Student: Which surface of the target does this binder cover? The target is an iron-binding CDGSH-type zinc finger domain protein from Streptomyces, and the design is an 85-residue minibinder.

Target sequence: MDGERSKPYVGAMVTIHYEAERCLRAGECVRALPQVFDPDRQPWIQPDGAPADVVAEIVRRCTSGALRYRMANGQTETPVRPTAVARTDSGQILVRGDLVVETAAGPRRETRATLCGCGTSANAPYCDGSGPCGGRTAPGGTGLAVGTAQPC

Starting binder: SEMARFLRENGFRELAESGNDSPIFMRRFKRGVLYVIIRGEDHALISAMVFEKGKKKPRYVPSLEVRSVEEFKREIRERMRRLSQ

The predicted pose of the binder on its target:
């Protein structure tokens, strides 16, 4: 597994894993739960800011898959069935399901991912927002800082 | 939905636009915060954080799953009363 790419934020009832290289700066987590996701503090993710079920619901709304969770009882996200694939107007490929994504570092298990549709990503196969396929929330190349702890 | 209407009438606010996701409502009280995730016409999860005097962190109340509108309204009213005191 590639746990080294993600950083765990441990709470009493839920652990949130954040993979900065996959965050497309949509900002929905910060808007919905600022008590959990606040880019102006350290650590910027504090899972104890809301009940675990609410945290899990908001994490599932991160279409890039940069945020993932594990409940204290060991439960993780149930993949949607059937697997859903869609292309955004800007060319990103959104996938939700029980997935294995082949990467240069080997296969990765995913439940949600935003994949590159334009070929310019520095984090292929994942979209990094660098090209025309970066979408409305992350215009190509100019709105993202690779490898920073940005809100998703 | 009838549960969402009930929540709005009782001062709950919907968190950020949910789109196709389950609606989430929240209301802050003197002694805590209630959250409600609506899963269907008769199905919801009720969660709470309770602020306790002298404690740094809130106590998390385990989620309560309700499966009827009548049970939902009863449980919300009870929790509102307890958290308002």
């Amino acid at each position: 597994m590639d746990g080294e790419r993600s950083k765990p934020y441990v709470g009493a009832m839920v652990t949130i894993h954040y993979e900065a290289e996959r965050c497309l700066r949509a900002g929905e987590c910060v808007r919905a739960l600022p008590q959990v996701f606040d880019p102006d503090r350290q650590p910027w993710i504090q899972p104890d800011g809301a009940p675990a079920d609410v945290v899990a619901e908001i994490v599932r709304r991160c279409t890039s898959g940069a945020l993932r969770y594990r409940m204290a009882n060991g439960q993780t996200e149930t993949p949607v069935r059937p697997t859903a694939v869609a292309r955004t107007d800007s060319g990103q490929i959104l996938v939700r399901g029980d997935l294995v994504v082949e990467t240069a570092a080997g296969p990765r298990r995913e439940t949600r991912a935003t994949l590159c549709g334009c070929g310019t990503s520095a984090n292929a196969p994942y979209c990094d927002g660098s090209g025309p396929c970066g979408g409305r929330t992350a215009p190509g190349g100019t709105g993202l800082a690779v490898g920073t702890a940005q809100p998703c | 939905s009838e549960m969402a209407r009930f929540l709005r009438e009782n001062g709950f606010r919907e968190l950020a636009e949910s789109g196709n996701d389950s609606p989430i409502f929240m209301r802050r009280f003197k002694r805590g915060v209630l959250y409600v995730i609506i899963r269907g016409e008769d199905h919801a999860l009720i969660s709470a954080m309770v602020f306790e005097k002298g404690k740094k962190k809130p106590r998390y109340v385990p989620s309560l799953e309700v499966r009827s509108v009548e049970e939902f309204k009863r449980e919300i009213r009870e929790r509102m009363r307890r958290l308002s005191q």

Tutor: It covers a largely helical surface, from target Asp48 to Arg61, plus a neighbouring stretch around Ala32 and Gln35. There the target's nonpolar Pro51, Val54 and Ile58 lie among charged residues such as Asp53 and Glu57. All structures and binding outcomes here are computer predictions, not measurements.

Student: The first round is Y35M. Binder Tyr35, on strand 2, hydrogen-bonds to target Gln35 and rests against Pro51 and Val54. Is the mutation better, worse or a tie?

Tutor: Far worse, by prediction, so the starting design remains the incumbent, our best so far. The variant has no reliable placement on the target. Methionine is hydrophobic, but it probably cannot replace a rigid ring tipped with a hydroxyl.

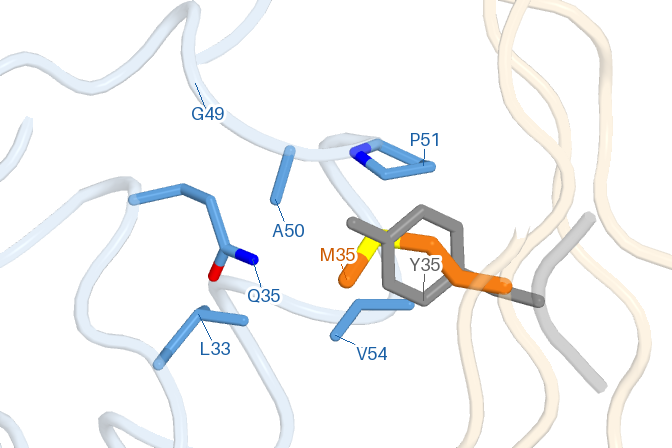
Y35M, with the old side chain gray, the new one orange, and target residues including Gln35, Pro51 and Val54 blue. Throughout, dashed lines are the polar contacts of just the one model drawn; the text goes by what most predictions agree on, which may be fewer bonds.

Student: On the same strand, binder Ile37 lies against target Asp53, Val54 and Glu57. Should I37V be avoided?

Tutor: Yes, predicted binding drops. Valine keeps only the contact with target Glu57, which suggests that isoleucine's extra carbon helps it reach across this part of the helix.

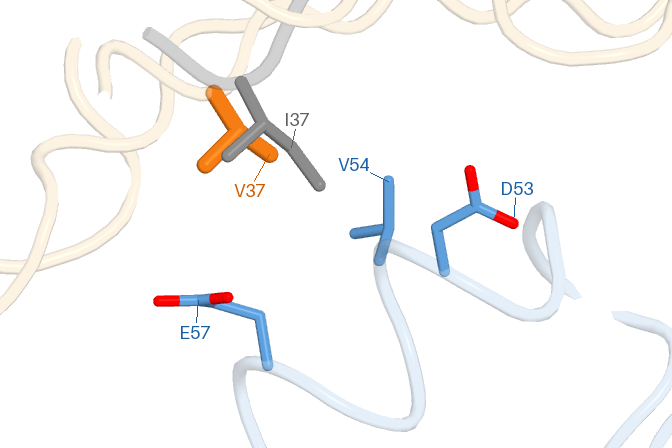
I37V beside target Asp53, Val54 and Glu57.

Student: Y35I replaces the binder tyrosine that meets target Gln35, Pro51 and Val54. How does it compare with the incumbent?

Tutor: Its expected affinity falls far short, and no dependable complex emerges. Isoleucine branches close to the backbone and has no polar tip, so it presumably cannot reach or bond to target Gln35.

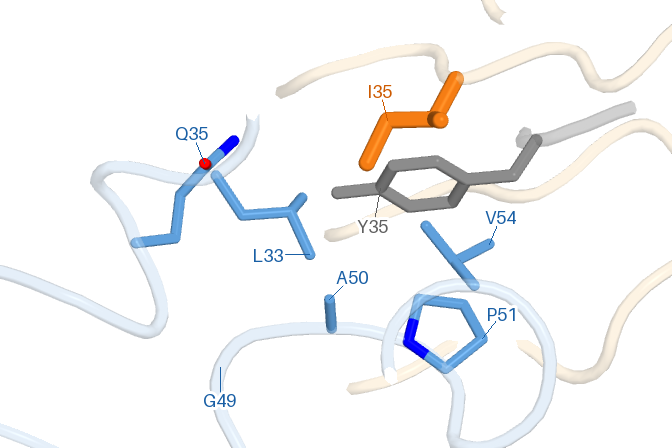
Y35I with target Gln35, Pro51 and Val54.

Student: Binder Ala48, on strand 3, only grazes target Pro51. Explain what A48Q does to binding.

Tutor: It leaves modelled binding about the same, and alanine stays. Glutamine also just grazes that proline, so its extra length and amide appear to find no useful partner.

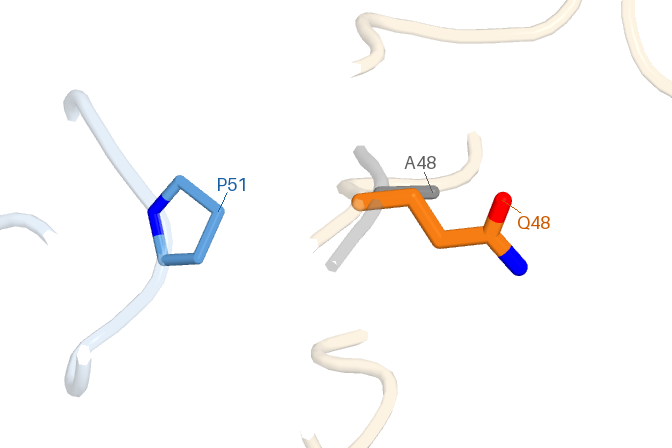
A48Q next to target Pro51.

Student: Y35L puts leucine where the binder's ring meets target Pro51 and Val54 and its hydroxyl meets Gln35. Better, worse or tied?

Tutor: Much worse in the prediction, with no trustworthy fit to the target. Leucine suits nonpolar surfaces in general, but hydrophobicity alone seems insufficient here.

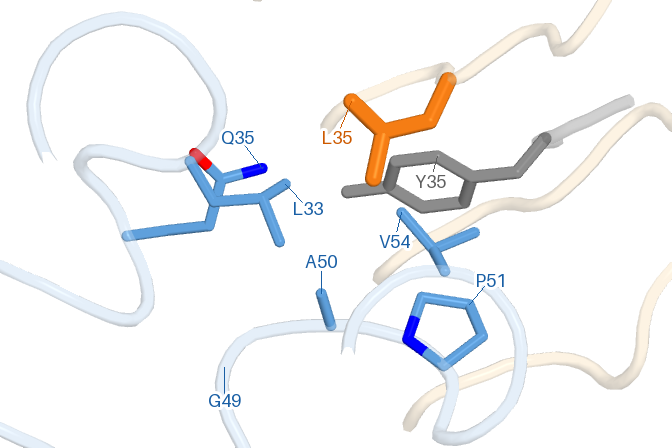
Y35L facing target Gln35, Pro51 and Val54.

Student: Y35V swaps out that same partner of target Gln35, Pro51 and Val54. Is it a mutation to avoid?

Tutor: Yes, computed binding drops sharply, and the binder's position is uncertain. Valine is shorter still, and probably supplies neither tyrosine's broad packing surface nor its polar link.

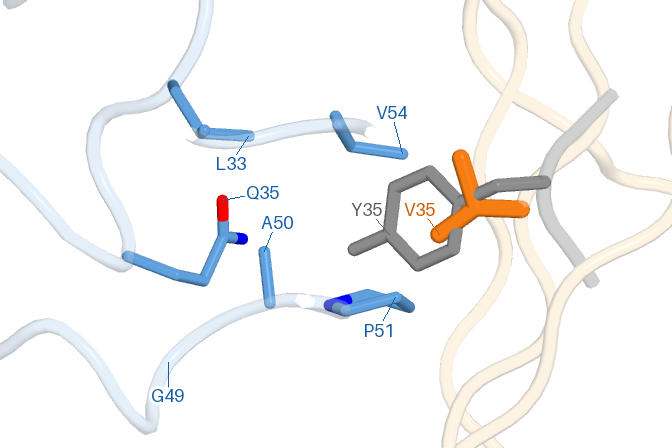
Y35V near target Gln35, Pro51 and Val54.

Student: Binder Leu15 sits in a loop, lightly brushing target Ala32 and Leu33. How does L15Y measure up to the incumbent?

Tutor: It is predicted to fall far below it, without a credible bound arrangement. Such light contacts don't explain the loss, though the larger ring might crowd the interface or disturb the binder's loop.

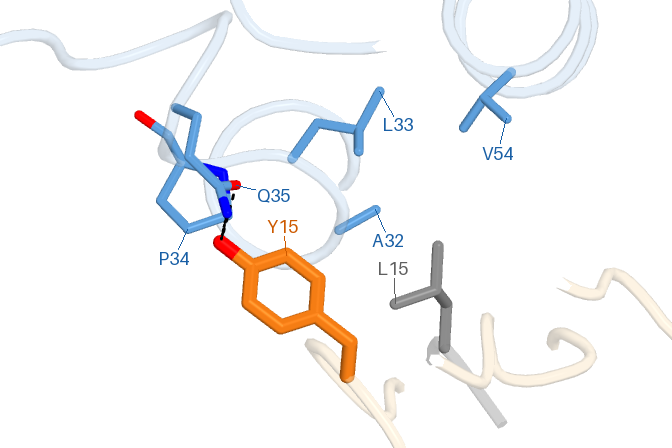
L15Y with target Ala32, Leu33 and their neighbours.

Student: What does I37T do, given that binder Ile37 touches target Asp53, Val54 and Glu57?

Tutor: It severely impairs predicted binding, leaving no clear placement. Threonine is about the size of valine, which costs less, so polarity is the likely extra penalty. Even beside acidic residues, a nonpolar group can be useful, because it can lie against their carbon atoms.

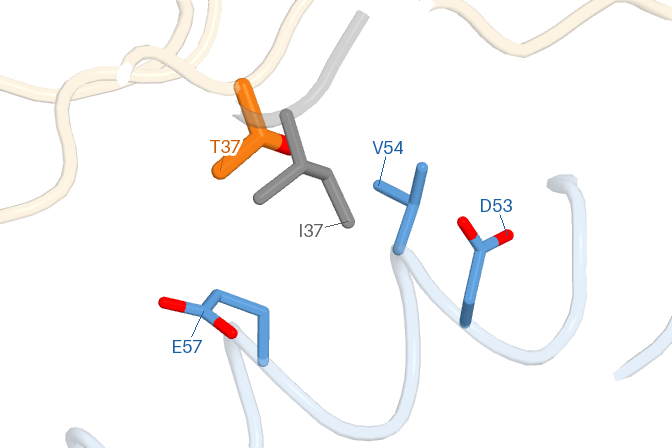
I37T alongside target Asp53, Val54 and Glu57.

Student: Binder Ser18, in a loop, makes only glancing contact with target Arg61. Would you call S18W better, worse or a tie?

Tutor: Worse, by a wide computed margin. No convincing complex forms, so the cause is uncertain, but tryptophan may be too bulky for this loop position.

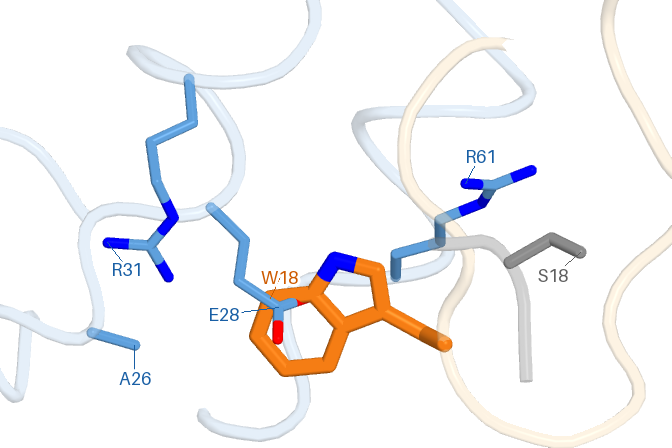
S18W laid onto the earlier design's pose, with target Glu28, Arg31 and Arg61.

Student: Binder Leu45, on strand 3, scarcely reaches target Asp53. Should a designer steer clear of L45K?

Tutor: Not necessarily; it is predicted to be neutral, and leucine stays. Lysine also scarcely reaches the aspartate and forms no salt bridge. An opposite charge nearby apparently adds little without the geometry to pair.

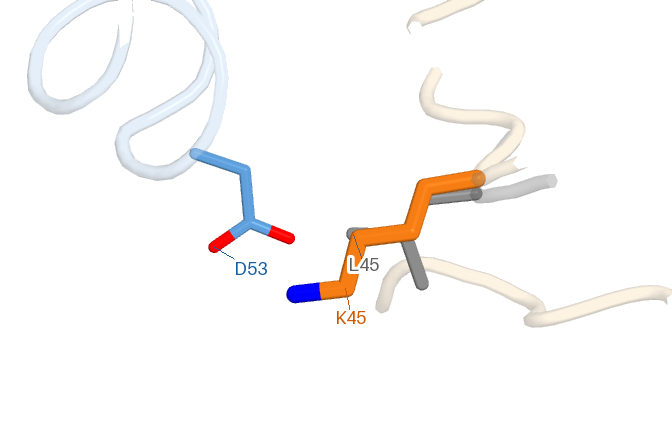
L45K beside target Asp53.

Student: The next round is I24Y. On strand 1, binder Ile24 nestles against target Glu57, Ile58 and Arg61. How does the variant compare with the incumbent?

Tutor: It falls far short in predicted affinity and cannot be placed with confidence. Isoleucine seems to fit closely against the target's helix, where a long aromatic side chain could force the partners apart.

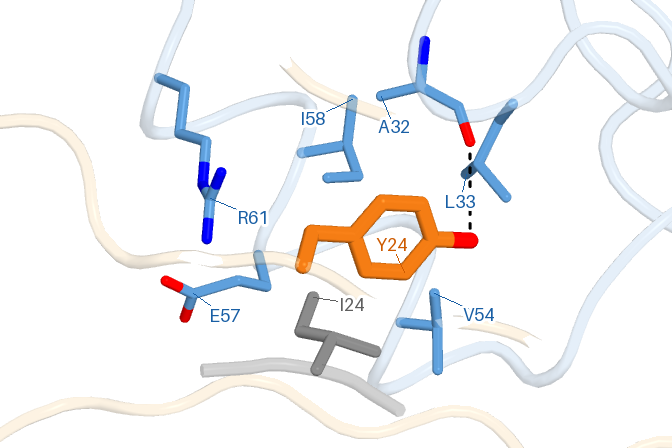
I24Y among target residues including Glu57, Ile58 and Arg61.

Student: Binder Ala16, a loop residue, leans on target Ala32. Explain the effect of A16P.

Tutor: It enhances predicted binding and becomes the new incumbent. Proline keeps the contact with target Ala32, adds Arg31, and makes a backbone hydrogen bond to Arg61. Its ring restricts the backbone, which may hold the loop in a shape suited to these contacts.

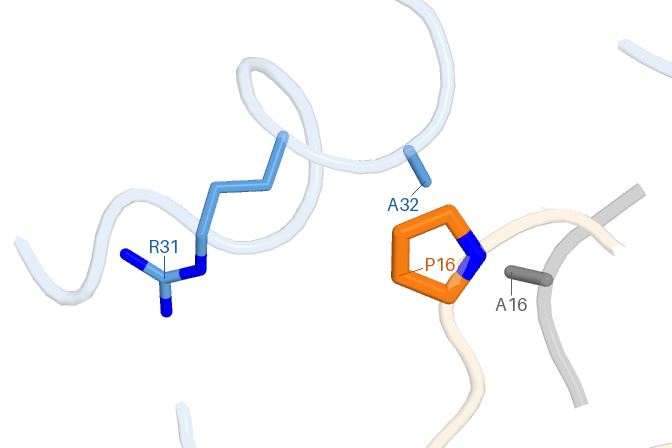
A16P against target Arg31 and Ala32.

Student: With A16P carried forward, binder Ser18 has no consistent contact with the target. Is S18I better, worse or level?

Tutor: Far worse, as modelled. Isoleucine does touch target Glu28, but a nonpolar group there may shield the carboxylate from water or strain the loop. An added contact need not be a gain.

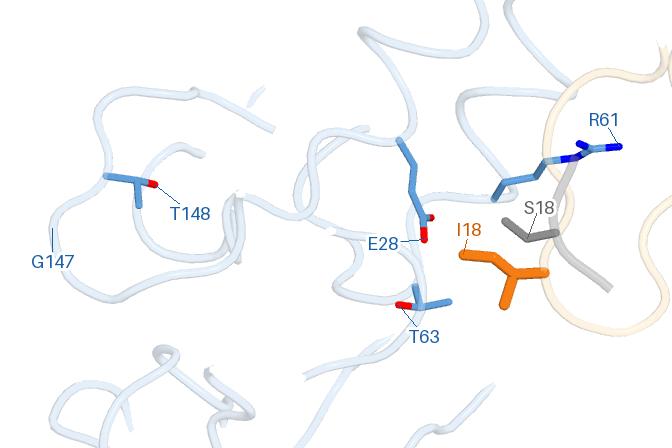
S18I with target Glu28, Arg61 and Thr63.

Student: S18D changes that same unengaged binder serine. Should it be avoided?

Tutor: Yes, predicted binding drops heavily. The aspartate sits near target Glu28, and the two negative charges probably repel. Binder Asp21 also loses its packing and salt bridge with target Arg61, while binder Asn20 and Ile24 gain contact with that arginine, suggesting that the loop shifts.

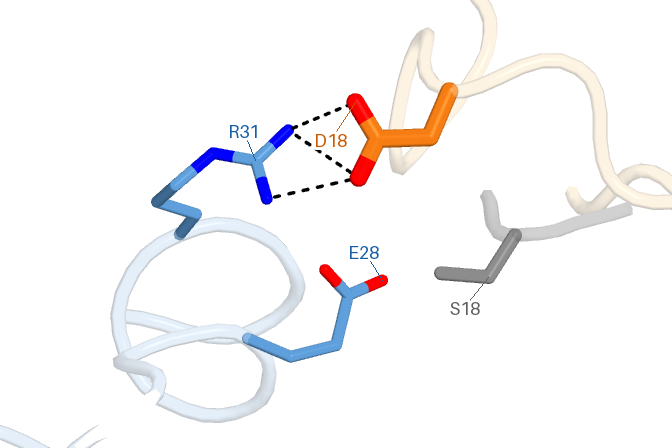
S18D, with the old binder laid onto the new pose, near target Glu28 and Arg31.

Student: And how does S18N compare with the incumbent, whose serine lacks a steady partner?

Tutor: It matches it closely in computed affinity, so serine stays. Asparagine hydrogen-bonds to target Glu28, and binder Tyr60 picks up target Met13, with no evident net benefit. Since asparagine resembles aspartate in size, this points to charge as aspartate's problem.

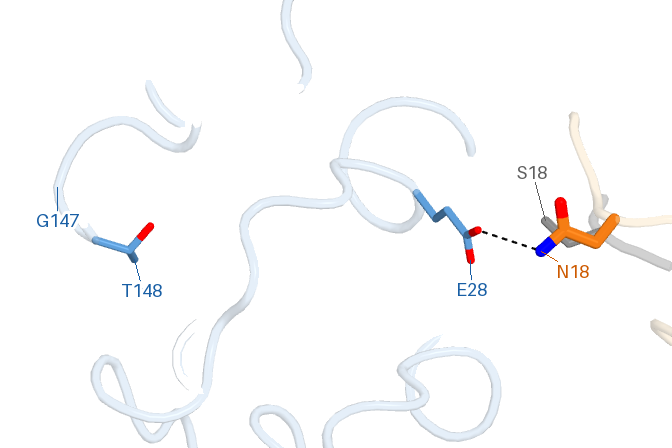
S18N with target Glu28, Gly147 and Thr148.

Student: Binder Arg39, on strand 2, forms a salt bridge with target Glu57 but also lies near the positive Arg60. What does R39E do?

Tutor: It greatly weakens modelled binding. Glutamate now faces a like charge in target Glu57. Binder Ile37 loses its contact with that residue, and binder Tyr60 loses its hydrogen bond and packing with target Asp48, though it gains Met13. Repulsion plausibly unsettles the wider interface.

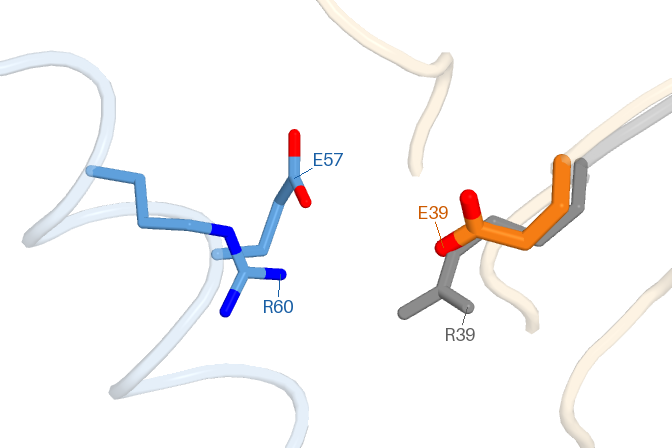
R39E near target Glu57 and Arg60.

Student: Binder Ser22, in a loop, makes a backbone hydrogen bond to target Arg61. How would you tag S22P: better, worse or tie?

Tutor: Better, by prediction, so it joins A16P in the incumbent. Proline preserves the backbone bond and adds packing against target Glu57. The extra surface and a stiffer loop may both contribute.

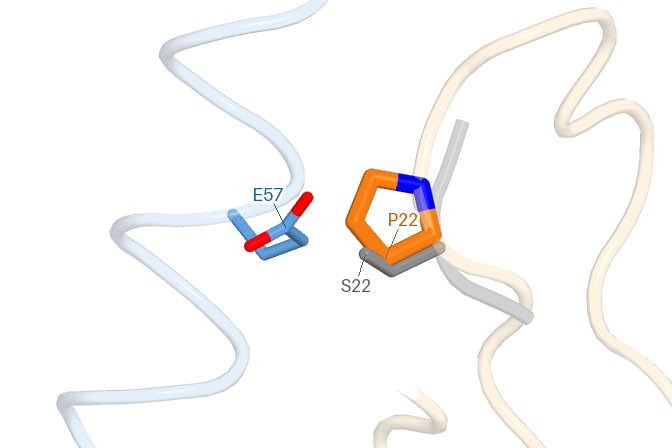
S22P beside target Glu57.

Student: Binder Tyr35 still bonds to target Gln35 and rests on Pro51 and Val54. Should Y35F be avoided?

Tutor: Yes, expected binding is far weaker. Phenylalanine lies against target Ala50, Pro51 and Val54, but the hydrogen bond to Gln35 is gone. Only the hydroxyl is removed, so that bond is probably crucial, which fits every other replacement at this position.

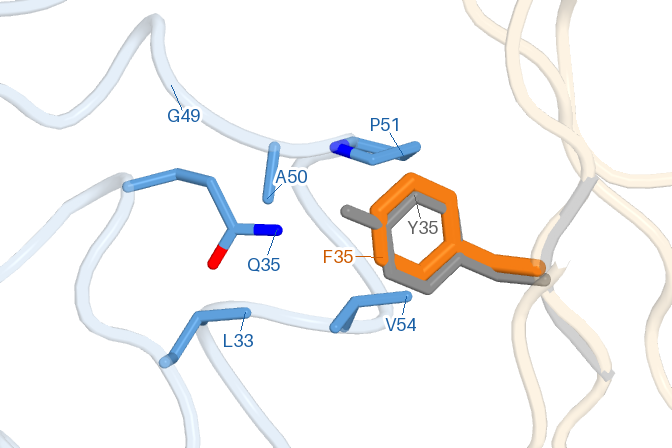
Y35F with target Gln35, Ala50, Pro51 and Val54.

Student: Which design is best overall?

Tutor: The one carrying A16P and S22P, which is predicted to bind far better than the start and has a confidently modelled interface.

Final binder: SEMARFLRENGFRELPESGNDPPIFMRRFKRGVLYVIIRGEDHALISAMVFEKGKKKPRYVPSLEVRSVEEFKREIRERMRRLSQ

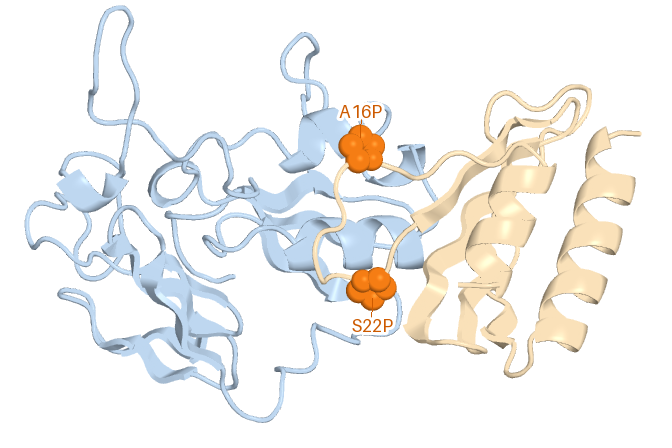
The whole final complex, with the target pale blue, the binder pale orange, and the side chains changed by A16P and S22P as orange spheres.

Student: So what does this target want from a binder?

Tutor: The predictions favor tyrosine at binder position 35, with its ring on target Pro51 and Val54 and its hydroxyl bonded to Gln35. They favor isoleucine at binder positions 24 and 37, along the target helix from Asp53 to Ile58. At loop positions 16 and 22 they prefer proline, each packing on the target and making a backbone bond to its Arg61.

Binder Leu45, Ser47, Met49, Tyr60 and Ser63 cover the target from Asp48 to Asp53 in the final model. Of these only Leu45 is varied, and lysine there is predicted to be neutral, as is glutamine at binder position 48.

The predictions disfavor tyrosine at binder positions 15 and 24, and a shorter or polar residue at 37. Position 18 appears to suit small, uncharged polar residues over bulky, hydrophobic or acidic ones. Arginine is favored over glutamate at 39, although its salt bridge is absent from the final model, so the safer lesson is to keep negative charge away from target Glu57 and Glu28.